Side-chain substitutions in a minibinder against a DUF4325 protein

The target is a bacterial DUF4325 domain-containing protein.

Target sequence: MSYTIDLELYRTKGAKIFTGRDRGREVRIACKIDSVAEQYDKIDIIIPSDLFSINPSFFEELFINVVKKYKEDKFYEKFNFMNKGEYPYEKPLKEAIKRILRENTALD

Starting binder sequence: STRAERERRAQRAAKRAFLNVEDSGGFVAGVVLRRSRGRNPRVYRETQRLLARFKRLVADARRSPDLPAAAIQRVVREAARYVQAFEDLL

Co-folded model of the target and the binder:
């Protein structure tokens, strides 16, 4: 059984980017991703089709708790990304995961 | 909670909003620049001009280390107008 989080529901209509740490945090809370991840074995994340870009900071705040809890390998086992478009979301996602998992990131 | 404690909490919230708008503005302006370079000289130049002003606003705020929360929020609101302008140029 899987649960679906459709990121289209969390952007302003017509917006072509996802950005903002505050926005990532708001979406995390609104879609209840942290508790959903405890309840479901698989979470499908839908990436909308007409994006120009996604700020790594958005993904960082969205996934900060689940990436810390499950670590990279289990995170990818648990979260399935369904890209409706051609934006290469994988690059900003990898960057976000690196930022989250940087233990003793120089300070951070 | 005391008035001083409430002000410190408000300052922390304002500083988080400041960091957010700084990150968003730099990111969106970068997207506009990359998409317009060599393709739309008017948008490219306008974005460079707005970004320079945005960076000055942010830098001036960073040089003022003990701003009250209300002052930081005014900077955030002004910076947010730049972010909107960048988004309008997408």
């Amino acid at each position: 059984m899987s649960y679906t989080i459709d990121l289209e529901l969390y952007r302003t209509k017509g917006a072509k980017i996802f950005t903002g740490r505050d926005r990532g945090r708001e979406v995390r809370i609104a879609c209840k991703i942290d508790s959903v991840a405890e309840q479901y074995d698989k979470i499908d994340i839908i990436i909308p089709s007409d994006l120009f870009s996604i700020n790594p900071s958005f993904f960082e705040e969205l996934f900060i708790n689940v990436v810390k809890k499950y670590k990279e390998d289990k995170f990818y086992e648990k979260f399935n990304f369904m890209n409706k478009g051609e934006y290469p979301y994988e690059k900003p996602l990898k960057e976000a995961i690196k930022r989250i998992l940087r233990e003793n990131t120089a300070l951070d | 909670s005391t008035r001083a404690e409430r002000e410190r909490r408000a300052q922390r919230a304002a500083k988080r909003a400041f960091l957010n708008v700084e990150d968003s503005g730099g990111f969106v302006a970068g997207v506009v620049l990359r998409r317009s370079r060599g393709r739309n000289p008017r948008v490219y130049r306008e974005t460079q001009r707005l970004l320079a002003r945005f960076k000055r606003l942010v830098a001036d705020a960073r040089r003022s280390p003990d701003l009250p929360a209300a002052a930081i929020q005014r900077v955030v609101r002004e910076a947010a107008r730049y972010v909107q302008a960048f988004e309008d140029l997408l």

All structures and outcomes here are computed rather than measured, with each effect judged by comparing predicted interfaces.

The first variant makes two substitutions in the binder's first helix, N20Y and S24N. N20 rests against target G20 and D22 and hydrogen-bonds to the backbone of target R21 and D22, while S24 only grazes target T19 and G20. This sequence is predicted to bind far more loosely than the start, which remains the running best. No reliable complex emerges. Tyrosine may be too bulky to replace a small amide so near the target backbone, though S24N could also contribute.

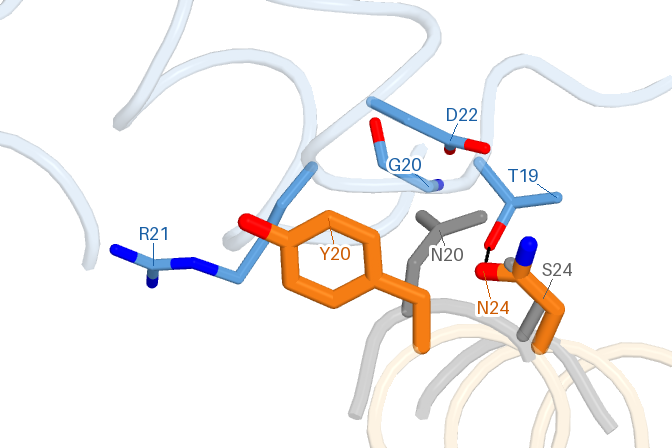
N20Y and S24N beside target T19, G20, R21 and D22, with old side chains in gray, new ones in orange and target residues in blue. The close-ups each come from a single predicted structure, whose polar contacts are dashed; the description keeps to bonds found in a majority of the models.

V28L and R35V lie further along the same helix, where V28 contacts target I17 and R35 lies against target F52. This form is predicted to perform far worse than the running best, and its placement on the target is uncertain. Leucine may crowd the first contact, or valine may be too short to make the second.

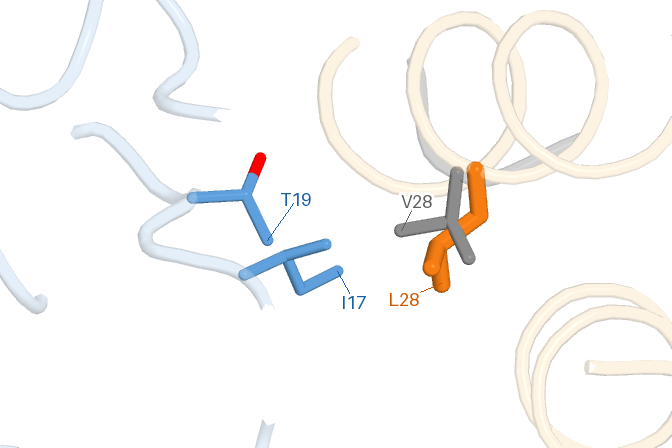
V28L near target I17 and T19.

The next variant combines S24H with F27Y. S24 has little contact, but F27 is nestled among target T19, S53, I54 and N55. Predicted affinity turns out much lower, with no dependable binding arrangement. The site around the phenyl ring may lack room for an added hydroxyl, and histidine may be too large at binder position 24.

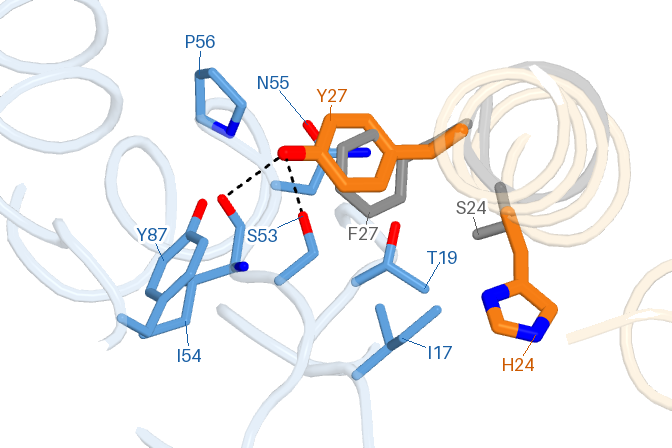
F27Y and S24H with nearby target residues including T19, S53, I54 and N55.

F27Y is now paired with L90A. L90, the binder's last residue, sits in a loop and touches target I17 and F52. Modelled binding after these substitutions is sharply reduced, and the new contacts cannot be trusted. Alanine probably gives up hydrophobic contact. Tyrosine is also suspect, having appeared in two poor variants, though neither isolates it.

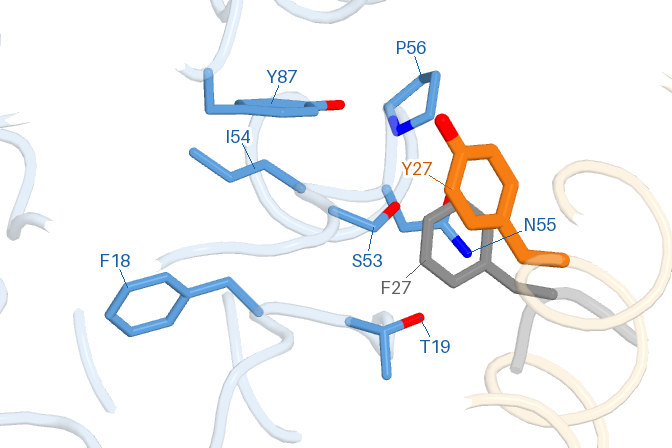
F27Y among target residues including T19, S53, I54 and N55.

Another variant combines F27H with V83K. It changes the ring lying against target T19, S53, I54 and N55, along with a third-helix valine that has no lasting target contact. The computed verdict is stabilizing for binding, and both substitutions enter the running best. H27 still lies against target T19, S53 and N55, and now hydrogen-bonds to the first two. K83 just brushes target T19, while S24 settles against that threonine and binder V31 gains contact with target F52. Histidine plausibly suits this polar site by keeping a flat ring while adding hydrogen bonds, although the gain belongs to the pair.

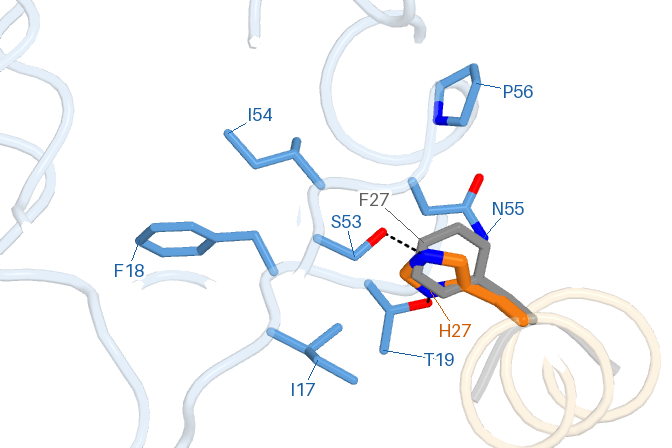
F27H among target residues including T19, S53, I54 and N55.

S24Y and V28Y replace the binder residues that now touch target T19 and I17, respectively. The sequence containing both tyrosines is predicted to bind far more loosely than the running best. It finds no convincing position on the target, perhaps because two large rings keep the helix from approaching the target loop.

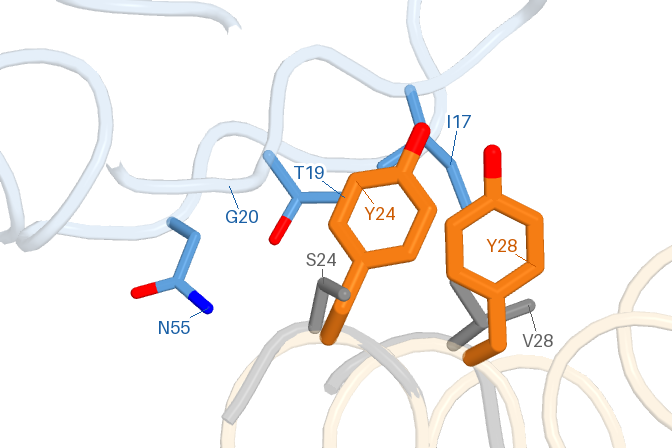
S24Y and V28Y beside target I17, T19, G20 and N55.

R42A and E87L remove charges from the binder's second and third helices, at positions with no consistent target contact. This form is predicted to perform better than the running best, so both substitutions are carried forward. Neither new residue steadily touches the target, and the contacts do not explain the gain.

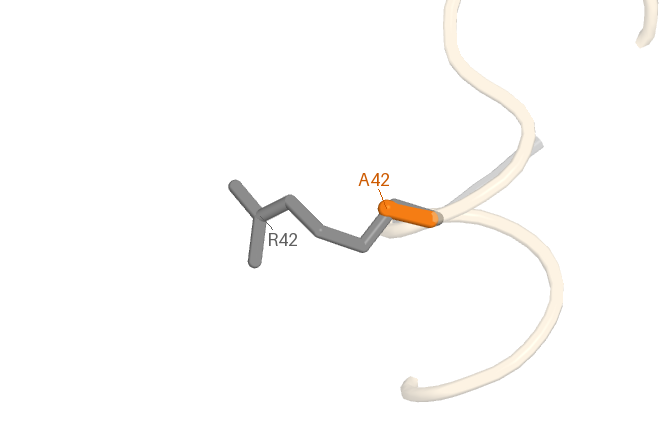
R42A, with no target residue close enough to be drawn.

The following variant carries S24E and R35G, replacing the serine against target T19 and the arginine against target F52. Computed affinity comes out much lower, and the complex is poorly defined. Glycine removes the side chain that met the aromatic ring and tends to weaken helices, while glutamate adds bulk and charge at a close contact. Either could be responsible.

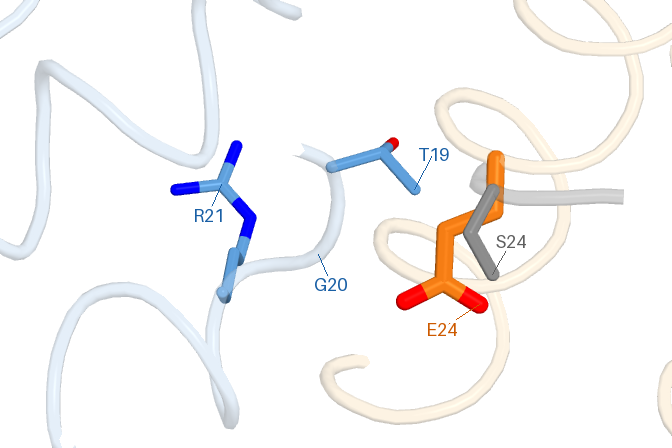
S24E near target T19, G20 and R21.

H27N and V31T come next. H27 hydrogen-bonds to target T19 and S53, and V31 at this stage contacts target I17 and F52. Predicted binding after the change is greatly reduced, with no trustworthy bound structure. Asparagine can form hydrogen bonds but may lack the reach and packing surface of the histidine ring. This variant alone cannot separate that effect from threonine's.

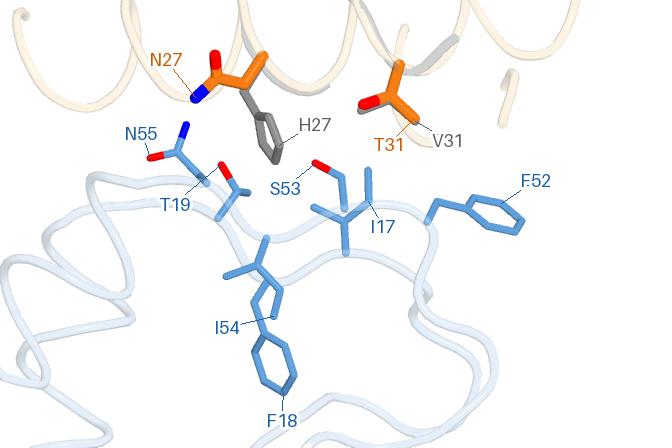
H27N and V31T laid onto the earlier design's pose, near target I17, T19, F52, S53 and N55.

The single substitution L67K changes a binder loop residue that has no sustained contact with the target. It is predicted to stabilize binding and joins the running best. K67 makes no regular contact either, so the interface offers no explanation. Lysine may simply suit this loop better if the position faces water.

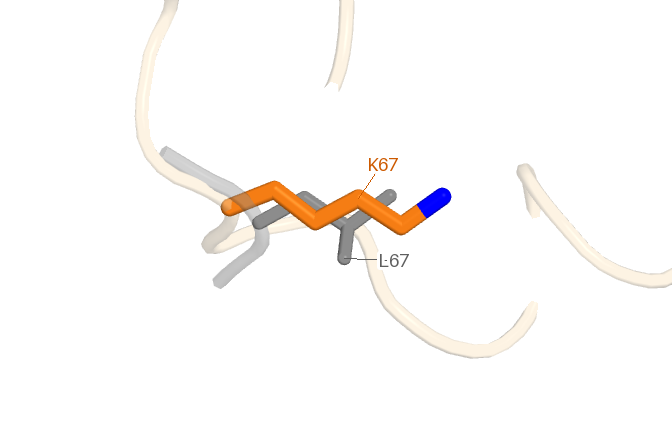
L67K, with no target residue near enough to show.

K83I and L90S alter the lysine that skims target T19 and the leucine that rests on target I17 and F52. This sequence is expected to bind much more loosely than the running best, and it cannot be placed reliably. As with L90A, shortening the terminal leucine probably sacrifices hydrophobic packing, though again a second substitution may share the blame.

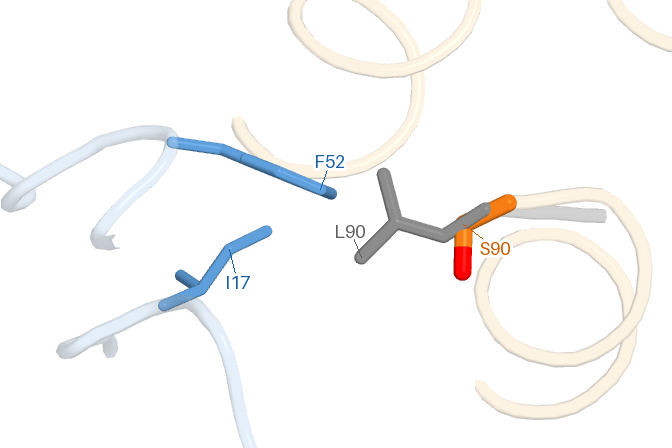
L90S laid onto the earlier design's pose, beside target I17 and F52.

H27D and R35L replace the histidine held among target T19, S53 and N55 and the arginine on target F52. In the prediction, this form performs far worse than the running best and has no clear binding geometry. Aspartate, like asparagine, lacks a ring, and it also brings a charge that may be costly to bury. The part played by R35L is unresolved.

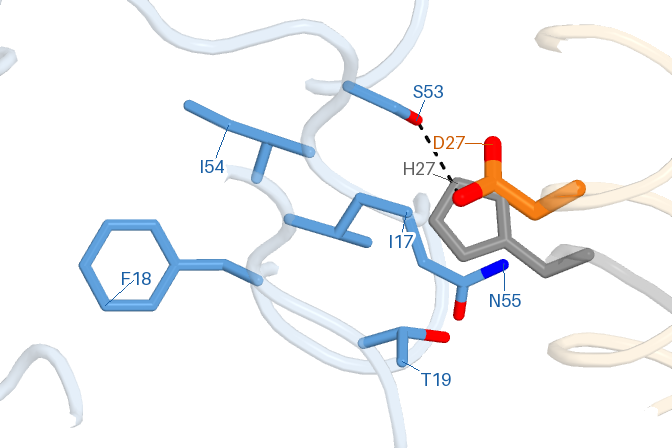
H27D among target residues including T19, S53, I54 and N55.

V31T returns, this time with R35E. In the running best, V31 touches target I17 and R35 touches target F52. Predicted affinity turns out about unchanged, and neither substitution is kept. T31 contacts target I17, F52 and S53, hydrogen-bonding to the serine, and E35 still lies against target F52. Binder H27 adds contacts with target I17 and I54 and a hydrogen bond to the backbone of target N55, while binder N20 loses touch with target D22. Additional contacts need not bring a net gain, perhaps because polar groups must shed water to make them. The result also suggests that H27N was the main problem in the earlier V31T variant, and that binder position 35 need not be positive.

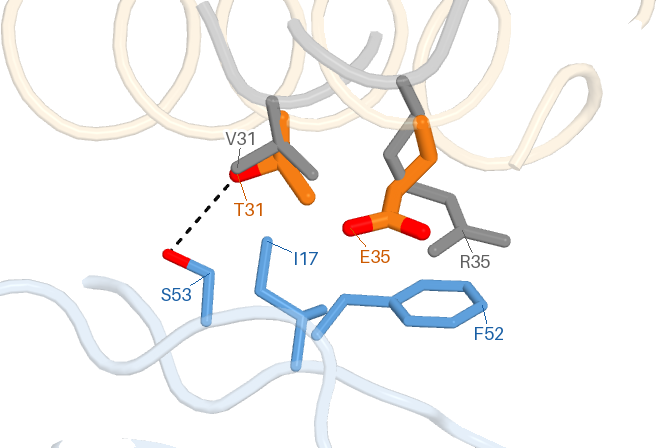
V31T and R35E beside target I17, F52 and S53.

D23T changes only the first-helix aspartate that hydrogen-bonds to target N55 and S57. Modelled binding is severely reduced, and no credible complex forms. Here the loss belongs to one substitution. Threonine's short, branched side chain probably cannot reproduce the carboxylate's hydrogen bonds.

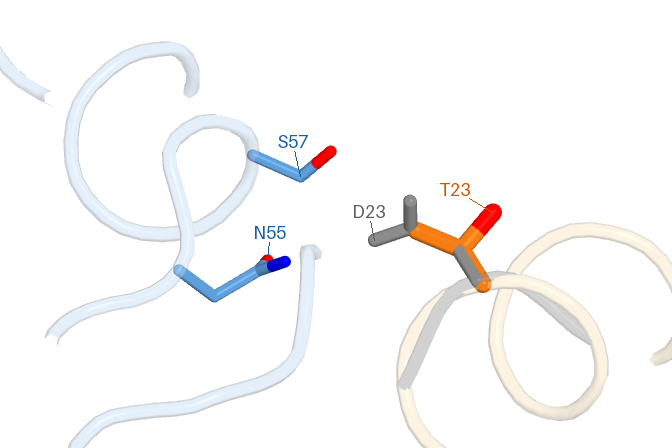
D23T laid onto the earlier design's pose, next to target N55 and S57.

V31I adds one carbon to the binder side chain touching target I17. The predicted verdict is strongly destabilizing for binding, with the binder's position left in doubt. Since threonine, which is close to valine in size, can be accommodated, the likely limit here is space rather than polarity.

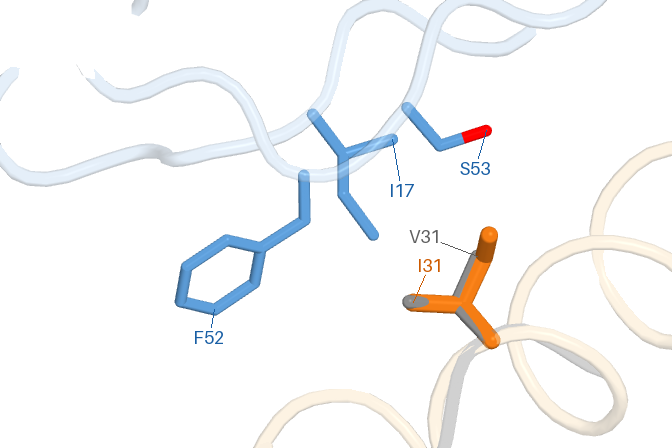
V31I laid onto the earlier design's pose, near target I17, F52 and S53.

R35K and L51F change the arginine against target F52 and a second-helix leucine with no persistent target contact. The sequence containing them is predicted to bind more loosely than the running best. K35 still meets target F52 and F51 stays out of steady contact, so the contacts leave the decline unexplained. Lysine may cover the ring less well, or phenylalanine may disturb the binder's own packing.

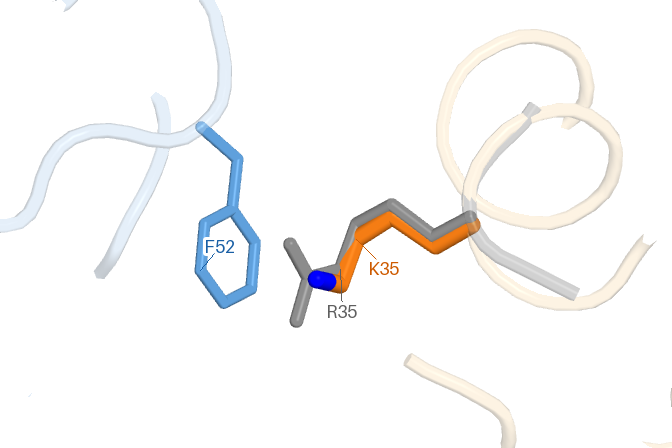
R35K beside target F52.

N20D and S24E introduce acidic side chains where N20 touches target D22 and S24 touches target T19. This form is predicted to perform far worse than the running best. D20 makes a salt bridge with target R21, while E24 contacts target G20 and hydrogen-bonds to target S57 and the backbone of target R21. The binder shifts, bringing its D23 into a salt bridge with target R99 and its K83 against target T19. However, D23 loses its hydrogen bond to target S57, and H27 loses both its hydrogen bond and its packing with target T19. The new interactions apparently come at the expense of more valuable ones.

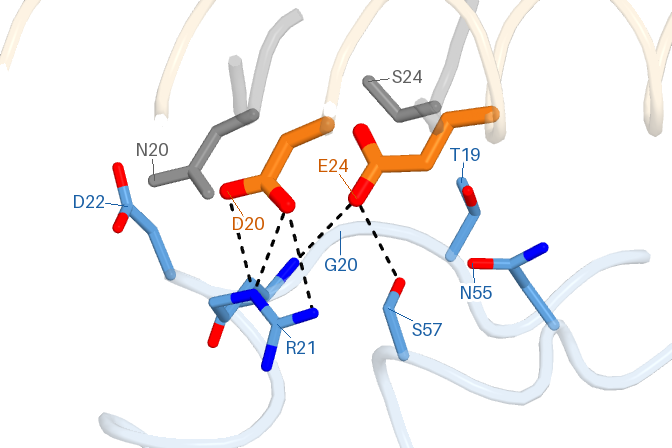
N20D and S24E with target T19, G20, R21, D22, N55 and S57.

The best design overall carries F27H, R42A, L67K, V83K and E87L. It is predicted to bind far better than the start, and its interface is modelled with confidence.

Final binder sequence: STRAERERRAQRAAKRAFLNVEDSGGHVAGVVLRRSRGRNPAVYRETQRLLARFKRLVADARRSPDKPAAAIQRVVREAARYKQAFLDLL

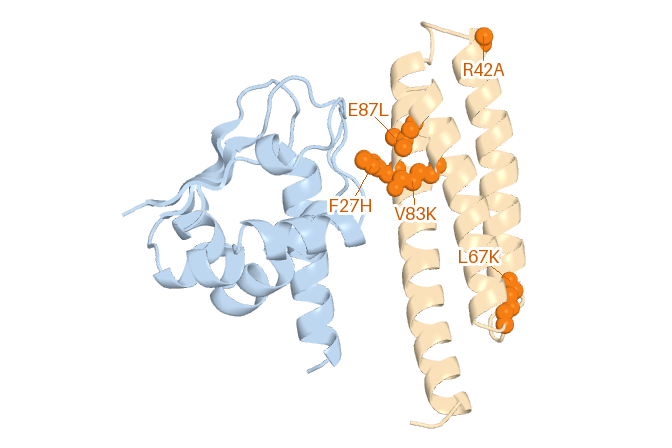
The whole final complex, with the target in pale blue, the binder in pale orange and the side chains that differ from the start as orange spheres.

Against this target, the predictions favor a helix with well-placed polar anchors beside a closely fitted hydrophobic patch. The anchors are an aspartate at binder position 23, hydrogen-bonding to target N55 and S57, and a histidine at 27, hydrogen-bonding to target T19 and S53. Next to them, a compact asparagine at 20 and a small serine at 24 suit target D22 and T19. For the patch, the predictions favor valines at binder positions 28 and 31 against target I17, a long side chain such as arginine at 35 against target F52, and leucine at 90 touching both. Threonine at 31 and glutamate at 35 are tolerated together. Positions outside the interface also deserve attention, since L67K and the R42A and E87L pair improve predicted binding without steady target contact.

The clearest changes to avoid are threonine at binder position 23 and isoleucine at 31. Paired substitutions also argue, less directly, against larger residues at 20, 24 and 28, against tyrosine, asparagine or aspartate at 27, against glycine, valine or leucine at 35, and against a small residue at 90. New salt bridges appear to be a poor trade when they pull the anchors away from their partners.